Substitutions in a minibinder against 5-formyltetrahydrofolate cyclo-ligase

The binder covers a surface of 5-formyltetrahydrofolate cyclo-ligase, from Bacteroidales, that runs from a group of loops, across the strand near the C-terminus, to a helical patch formed earlier in the chain. It is a 64-residue minibinder whose first helix lies along this surface. All structures and binding effects described here are predicted by computation, and none has been measured.

Target sequence: MEEKNDIRTFIRQQKNLHTQEQLASMSEAVCNSIVCDGQWRLCNTVLLYYPLQDEVDVRPLIQMAHQAGHRVLLPVVVGQDLELRLYQGEDSLRAGAYNIMEPVGPLFPPEQYCQIQMAIVPGMAFSASGQRLGRGKGYYDRLLPQLSQAYKIGVCFPFQFLTDVPSEEHDVAMNEVVCG

Starting binder: MTEKEREKEAKIEMYTRNFFNSVARLYELLGERGFSRDAIEEFLELLDEQYKRFIEKIEEVLSE

Each trial is compared with the parent, the best design so far, which at first is the starting binder. Substitutions are always in the binder.

1. K11V replaces a first-helix lysine that only grazes the target's F161. The substitution is predicted to be strongly deleterious, and the variant has no reliable bound pose. So marginal a contact does not explain the result, although valine's poor fit to helical backbones may contribute.

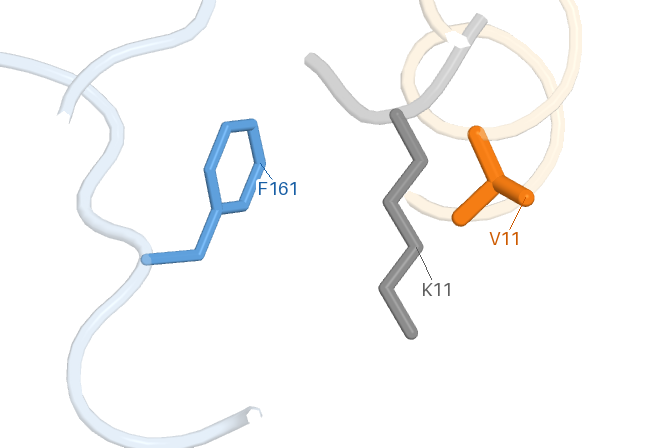
K11V is overlaid on the parent's pose near target F161, with the old side chain gray, the new one orange and the target blue. In every panel, a dashed line is a polar contact in that particular model; the text counts only contacts that most of the models share.

2. N18Q+L29I+R33F alters the middle and end of the first helix. Binder N18 rests against target E176 and hydrogen-bonds to the V177 backbone, L29 touches target Q39 and L42, and R33 lies against target L42 and bonds to its backbone. The variant underperforms badly in silico and cannot be placed with confidence. Disturbed hydrogen bonds to the target backbone are a plausible cause, but no single substitution can be blamed.

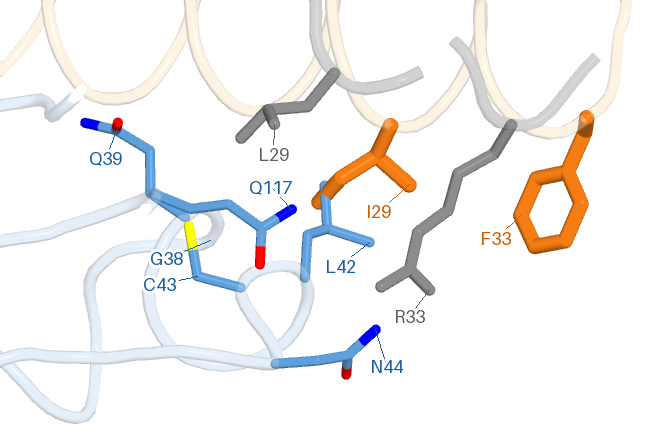
L29I and R33F are overlaid on the parent's pose beside target Q39, L42 and C43.

3. S22T adds a methyl group midway along the first helix, where serine hydrogen-bonds to target D37 and Q39 and, through its backbone, to target Y151. The change is predicted to weaken binding greatly, and no convincing complex emerges. Threonine keeps the hydroxyl, so the difficulty may be its branching close to the helix backbone.

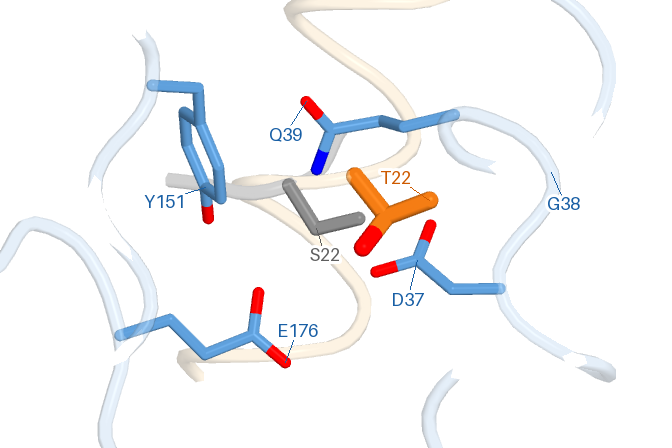
S22T is overlaid on the parent's pose among target D37, Q39, Y151 and E176.

4. S22R exchanges the same serine, the partner of target D37 and Q39, for a long, positively charged side chain. The modelled interface improves, and this variant becomes the parent. R22 forms salt bridges with target D37 and E176, lies against both, and hydrogen-bonds to target S33. Nearby, binder R25 trades its bond to the target's Q149 backbone for one to Q39. Arginine probably suits the site because its broad charged tip can join carboxylates from separate parts of the target chain.

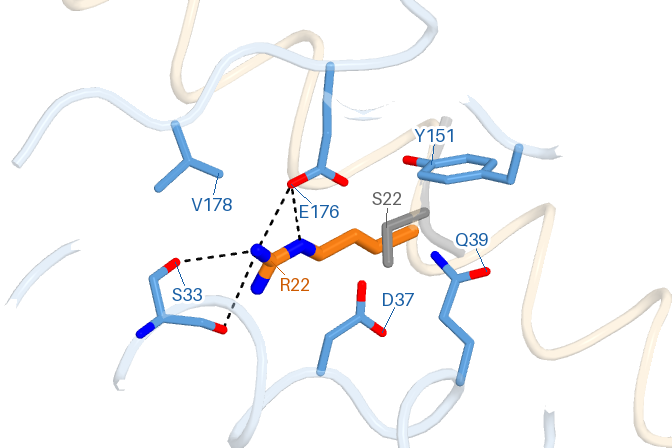
S22R is shown with target S33, D37, Y151 and E176.

5. E7L+M14R+L26F spans much of the first helix. Binder E7 just reaches target T163, M14 sits against target A128, F161, V177 and C179, and L26 touches target G38 and Q39. The combination is predicted to be beneficial and is carried forward. L7 settles against target F161 and T163, R14 keeps methionine's partners, and F26 covers target G38 and L42. The binder's second helix also engages, with L46 on target G38, Q50 bonded to the target's C36 backbone and R53 against that cysteine. Broader nonpolar contact may explain the gain, though the credit cannot be divided among the substitutions.

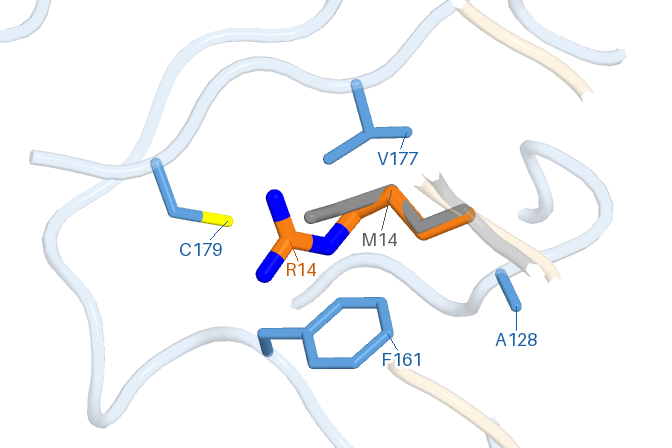
M14R is shown against target A128, F161, V177 and C179.

6. R22H puts histidine in place of the arginine that pairs with target D37 and E176 and bonds to target S33. The modelled interface deteriorates sharply. H22 still touches and hydrogen-bonds to both acids, but the salt bridges and the link to S33 disappear, and binder R17 loses hold of target N175. A new salt bridge from binder E49 to target R41 does not compensate. Histidine is shorter and mostly uncharged, which suggests that this site needs reach and charge as well as hydrogen bonding.

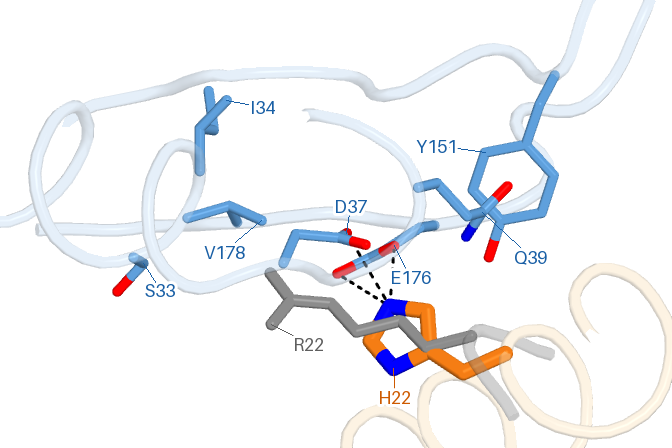
R22H appears among target S33, D37, Y151 and E176.

7. R22S restores the original serine, again removing the arginine between target D37 and E176. The reversion is predicted to be highly deleterious and leaves no dependable pose. Loss of the salt bridges is the likely reason. Serine does support a modelled complex in the starting binder, so a residue's effect appears to depend on the sequence around it.

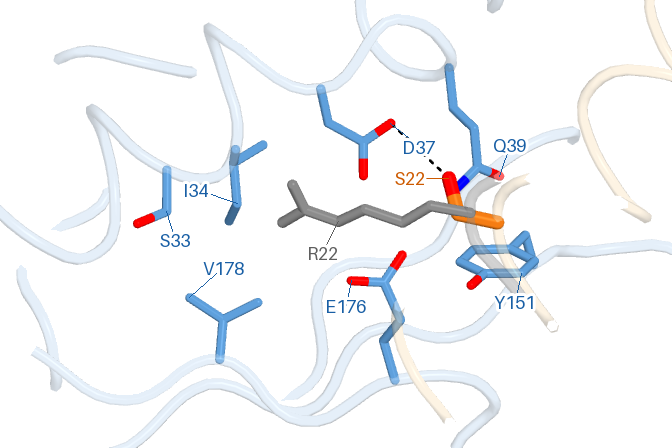
R22S is drawn with target S33, D37, Q39 and E176.

8. L7H+A10M+F26T changes nonpolar residues toward both ends of the interface: L7 touches target F161 and T163, A10 touches target F161, and F26 covers target G38 and L42. In silico, the variant underperforms by a wide margin. M10 extends over target F161, L162 and T163, but H7 and T26 make only glancing contact. Binder L46 and Q50 let go of target G38 and C36, and binder R25 loses its bond to target Q39. Poorer packing at positions 7 and 26 probably outweighs anything methionine adds.

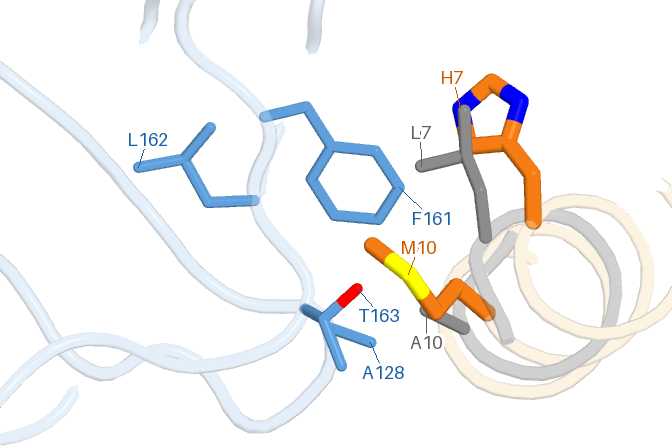
A10M and L7H are shown near target F161, L162 and T163.

9. R14E+N18V+R22A alters successive turns of the first helix. R14 occupies the target patch around F161 and V177, N18 bonds to the target's V177 backbone, and R22 bridges target D37 and E176. Binding is predicted to weaken severely, with no credible placement of the binder. Valine and alanine side chains cannot supply those polar contacts, and the loss of R22 alone might be enough.

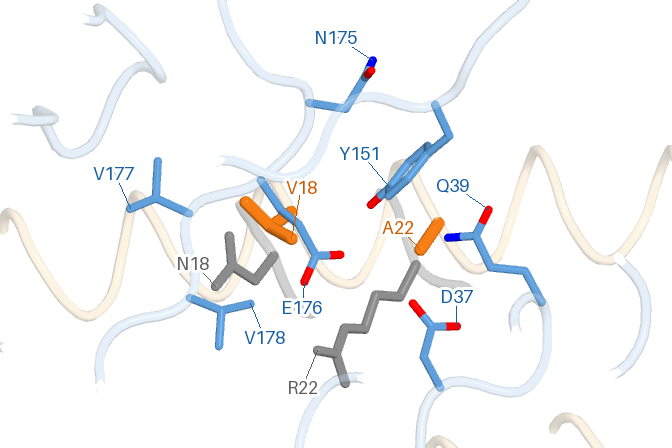
R22A and N18V are overlaid on the parent's pose by target D37, E176 and V177.

10. E3R+R17F+R53Y involves both helices. E3 hydrogen-bonds to target T163, R17 bonds to the target backbone at S129, M174 and N175, and R53 leans on target C36. The set is predicted to be markedly deleterious. R3 and Y53 find no lasting partner, while F17 lies against target S129, G130, N175 and E176 without hydrogen bonding. Binder L7 also loses target T163, and binder R22 loses target S33. One reasonable reading is that a ring cannot replace arginine's donors beside exposed backbone, although the other substitutions may share the cost.

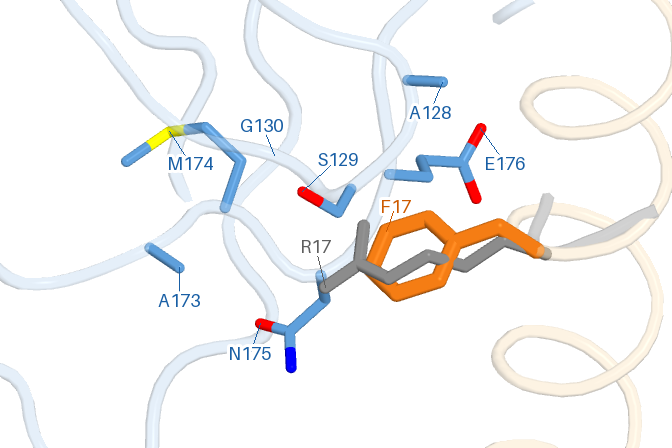
R17F is shown beside target S129, G130, M174 and N175.

11. E3P+R6I+R33I changes the ends of the first helix, where E3 bonds to target T163, R6 forms a salt bridge with target D164, and R33 bonds to the target's L42 backbone. The result is predicted to be neutral, and the parent stays. I6 touches target T163, whereas P3 and I33 make no persistent contact. These peripheral polar contacts may be worth little because water competes for them.

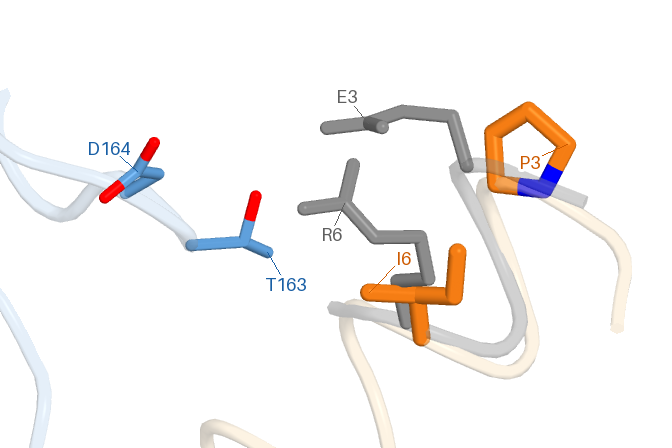
R6I and E3P appear with target T163 and D164.

12. R14L+R17L+R25K replaces arginines along the binding face. R14 rests on target A128, F161, V177 and C179, and R17 bonds to the target's S129, M174 and N175 backbone. R25 lies on target Q39 and Y151, bonding to Q39 and the backbone of Q117 and Q149. The variant underperforms the parent in silico. L14 retains the patch apart from C179, L17 merely brushes target A128, and K25 keeps only its packing against Q39. Binder R22 also loses its backbone bond to target Y151. The missing hydrogen bonds at positions 17 and 25 seem the likeliest cost.

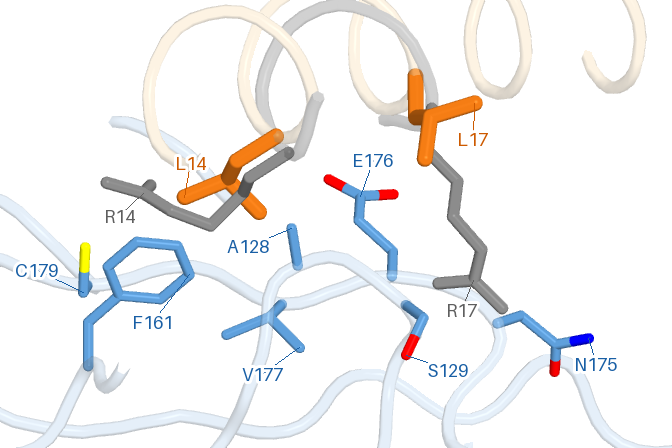
R14L and R17L are drawn with target A128, S129, F161 and V177.

13. E13D+R22F+R25E shortens the glutamate touching target A128, puts a ring where arginine meets target D37 and E176, and reverses the charge beside target Q39 and Y151. The modelled interface deteriorates drastically, leaving no trustworthy pose. Phenylalanine cannot pair with acids, and glutamate cannot donate hydrogen bonds to backbone carbonyls, so either change could account for this.

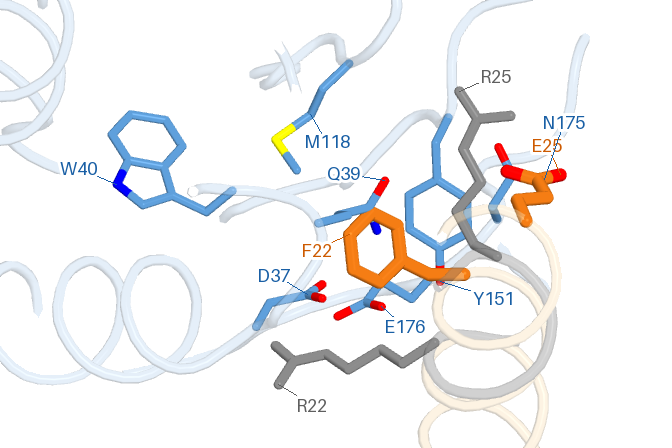
R22F and R25E are overlaid on the parent's pose near target D37, Q39, Y151 and E176.

14. R6Q+R22W+L29Y replaces R6, paired with target D164, R22, paired with target D37 and E176, and L29, which rests on target Q39 and L42. Together they are predicted to weaken binding greatly, and the binder's position becomes uncertain. Since R6 is replaced without evident cost in trial 11, suspicion falls mainly on the bulky, uncharged tryptophan, though tyrosine may contribute.

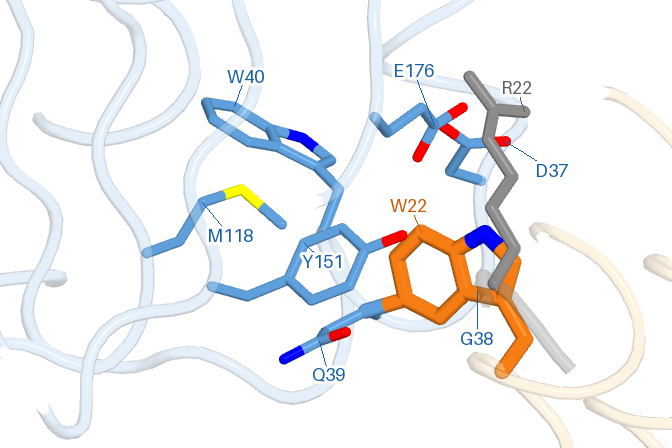
R22W is shown among target D37, Q39, Y151 and E176.

15. R14E+R17I+E49K changes R14 on the target's F161 and V177 patch, R17 on the target backbone around S129 and N175, and second-helix E49, which skims target C36. The combination is predicted to be strongly deleterious, and no well-defined complex results. R22 is still present, so it is apparently insufficient alone. A carboxylate on a nonpolar patch and the removal of R17's donors are both plausible causes.

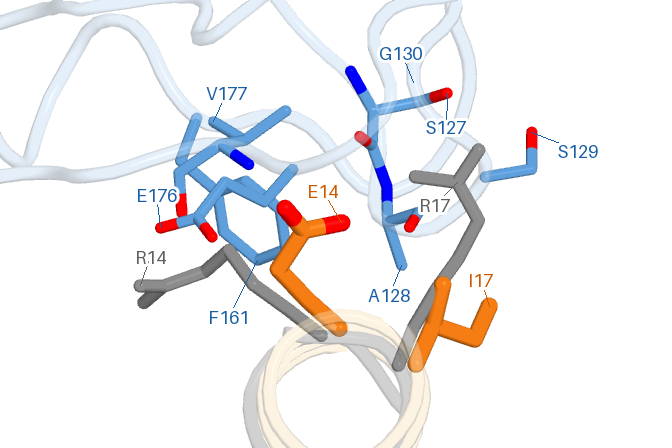
R14E and R17I are overlaid on the parent's pose beside target A128, S129, F161 and V177.

16. S36T+A39D+L46E alters the binder's connecting loop and second helix. S36 and A39 have no stable contact with the target, while L46 touches target G38. The variant outperforms the parent in silico and takes its place. T36 and D39 remain off the interface, and E46 hydrogen-bonds to the target's G38 backbone. That bond may help, but E46 also sits near the like-charged target D37, and binder R25 stops packing against target Q39. The contacts do not fully explain the gain.

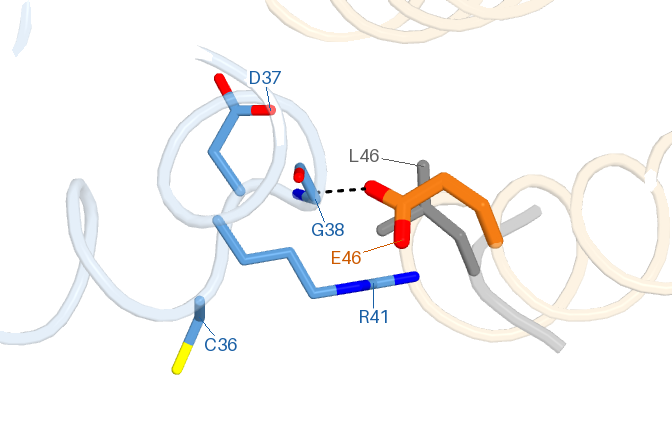
L46E is shown with target C36, D37, G38 and R41.

17. D38E lengthens an acidic side chain early in the binder's second helix, where it has no regular partner on the target. The substitution is predicted to be neutral and is not kept. Binder E38 is likewise out of contact, and preserving the charge there probably changes little.

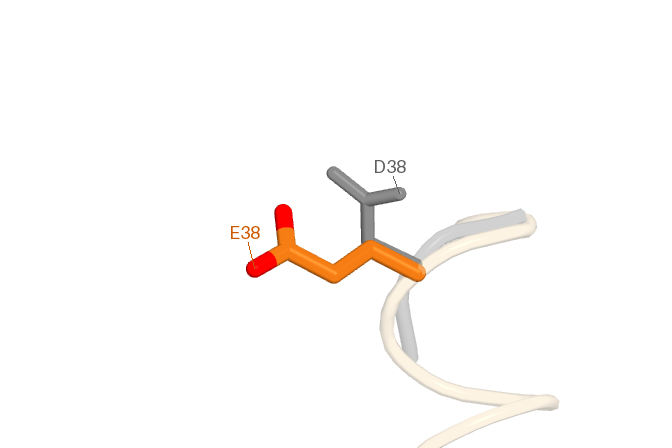
D38E is shown with no target residue near enough to draw.

18. I55V trims a second-helix isoleucine that makes no sustained contact with the target. The modelled interface is essentially unchanged, so the parent is retained. V55 also stays clear of the target, and the binder appears to tolerate the smaller side chain.

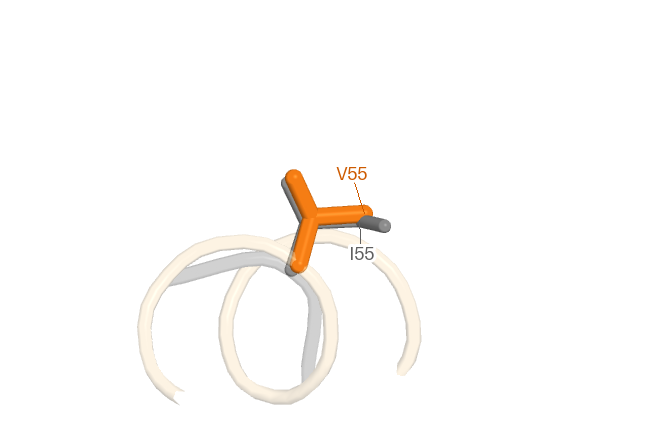
I55V appears alone, with no target residue close by.

The best design is the variant from trial 16, which carries E7L+M14R+S22R+L26F+S36T+A39D+L46E and far outperforms the starting binder in silico.

Final binder: MTEKERLKEAKIERYTRNFFNRVARFYELLGERGFTRDDIEEFLEELDEQYKRFIEKIEEVLSE

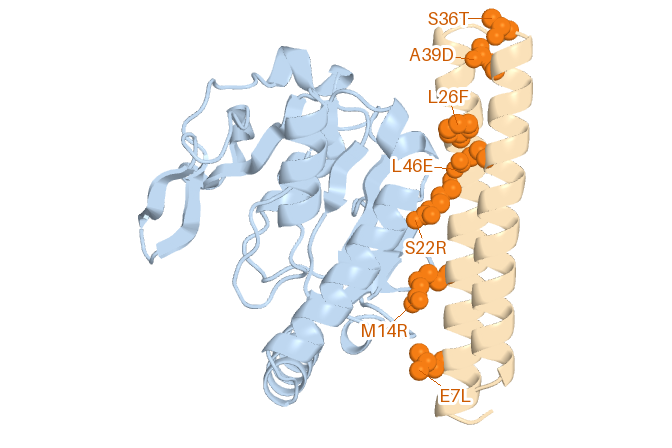
The whole final complex shows the target in pale blue and the binder in pale orange, with side chains that differ from the start as orange spheres.

The predictions most clearly favor arginine at binder position 22, between target D37 and E176, a preference isolated by single substitutions. Around it they favor side chains that hydrogen-bond to the target backbone: R17 to S129, M174 and N175, N18 to V177, and R25 to Q117 and Q149. That evidence comes from combined substitutions, and binder N21, which bonds to the target's N175 backbone, is untested.

On either side of this polar center, the predictions favor nonpolar packing. Binder L7, A10 and the long side chain of R14 gather around target F161, while binder F26 and L29 cover the target's G38, Q39 and L42. The second helix adds support, with E42 paired to target R41, E46 bonded to target G38, and Q50 and R53 at target C36. Binder positions 3, 6, 33, 38 and 55 appear tolerant of the changes in the neutral trials. The changes to avoid are uncharged replacements for R22 and, less certainly, nonpolar residues at 17, acids at 14 or 25, and a small polar residue at 26. Valine at 11 is also disfavored, even though that position scarcely meets the target.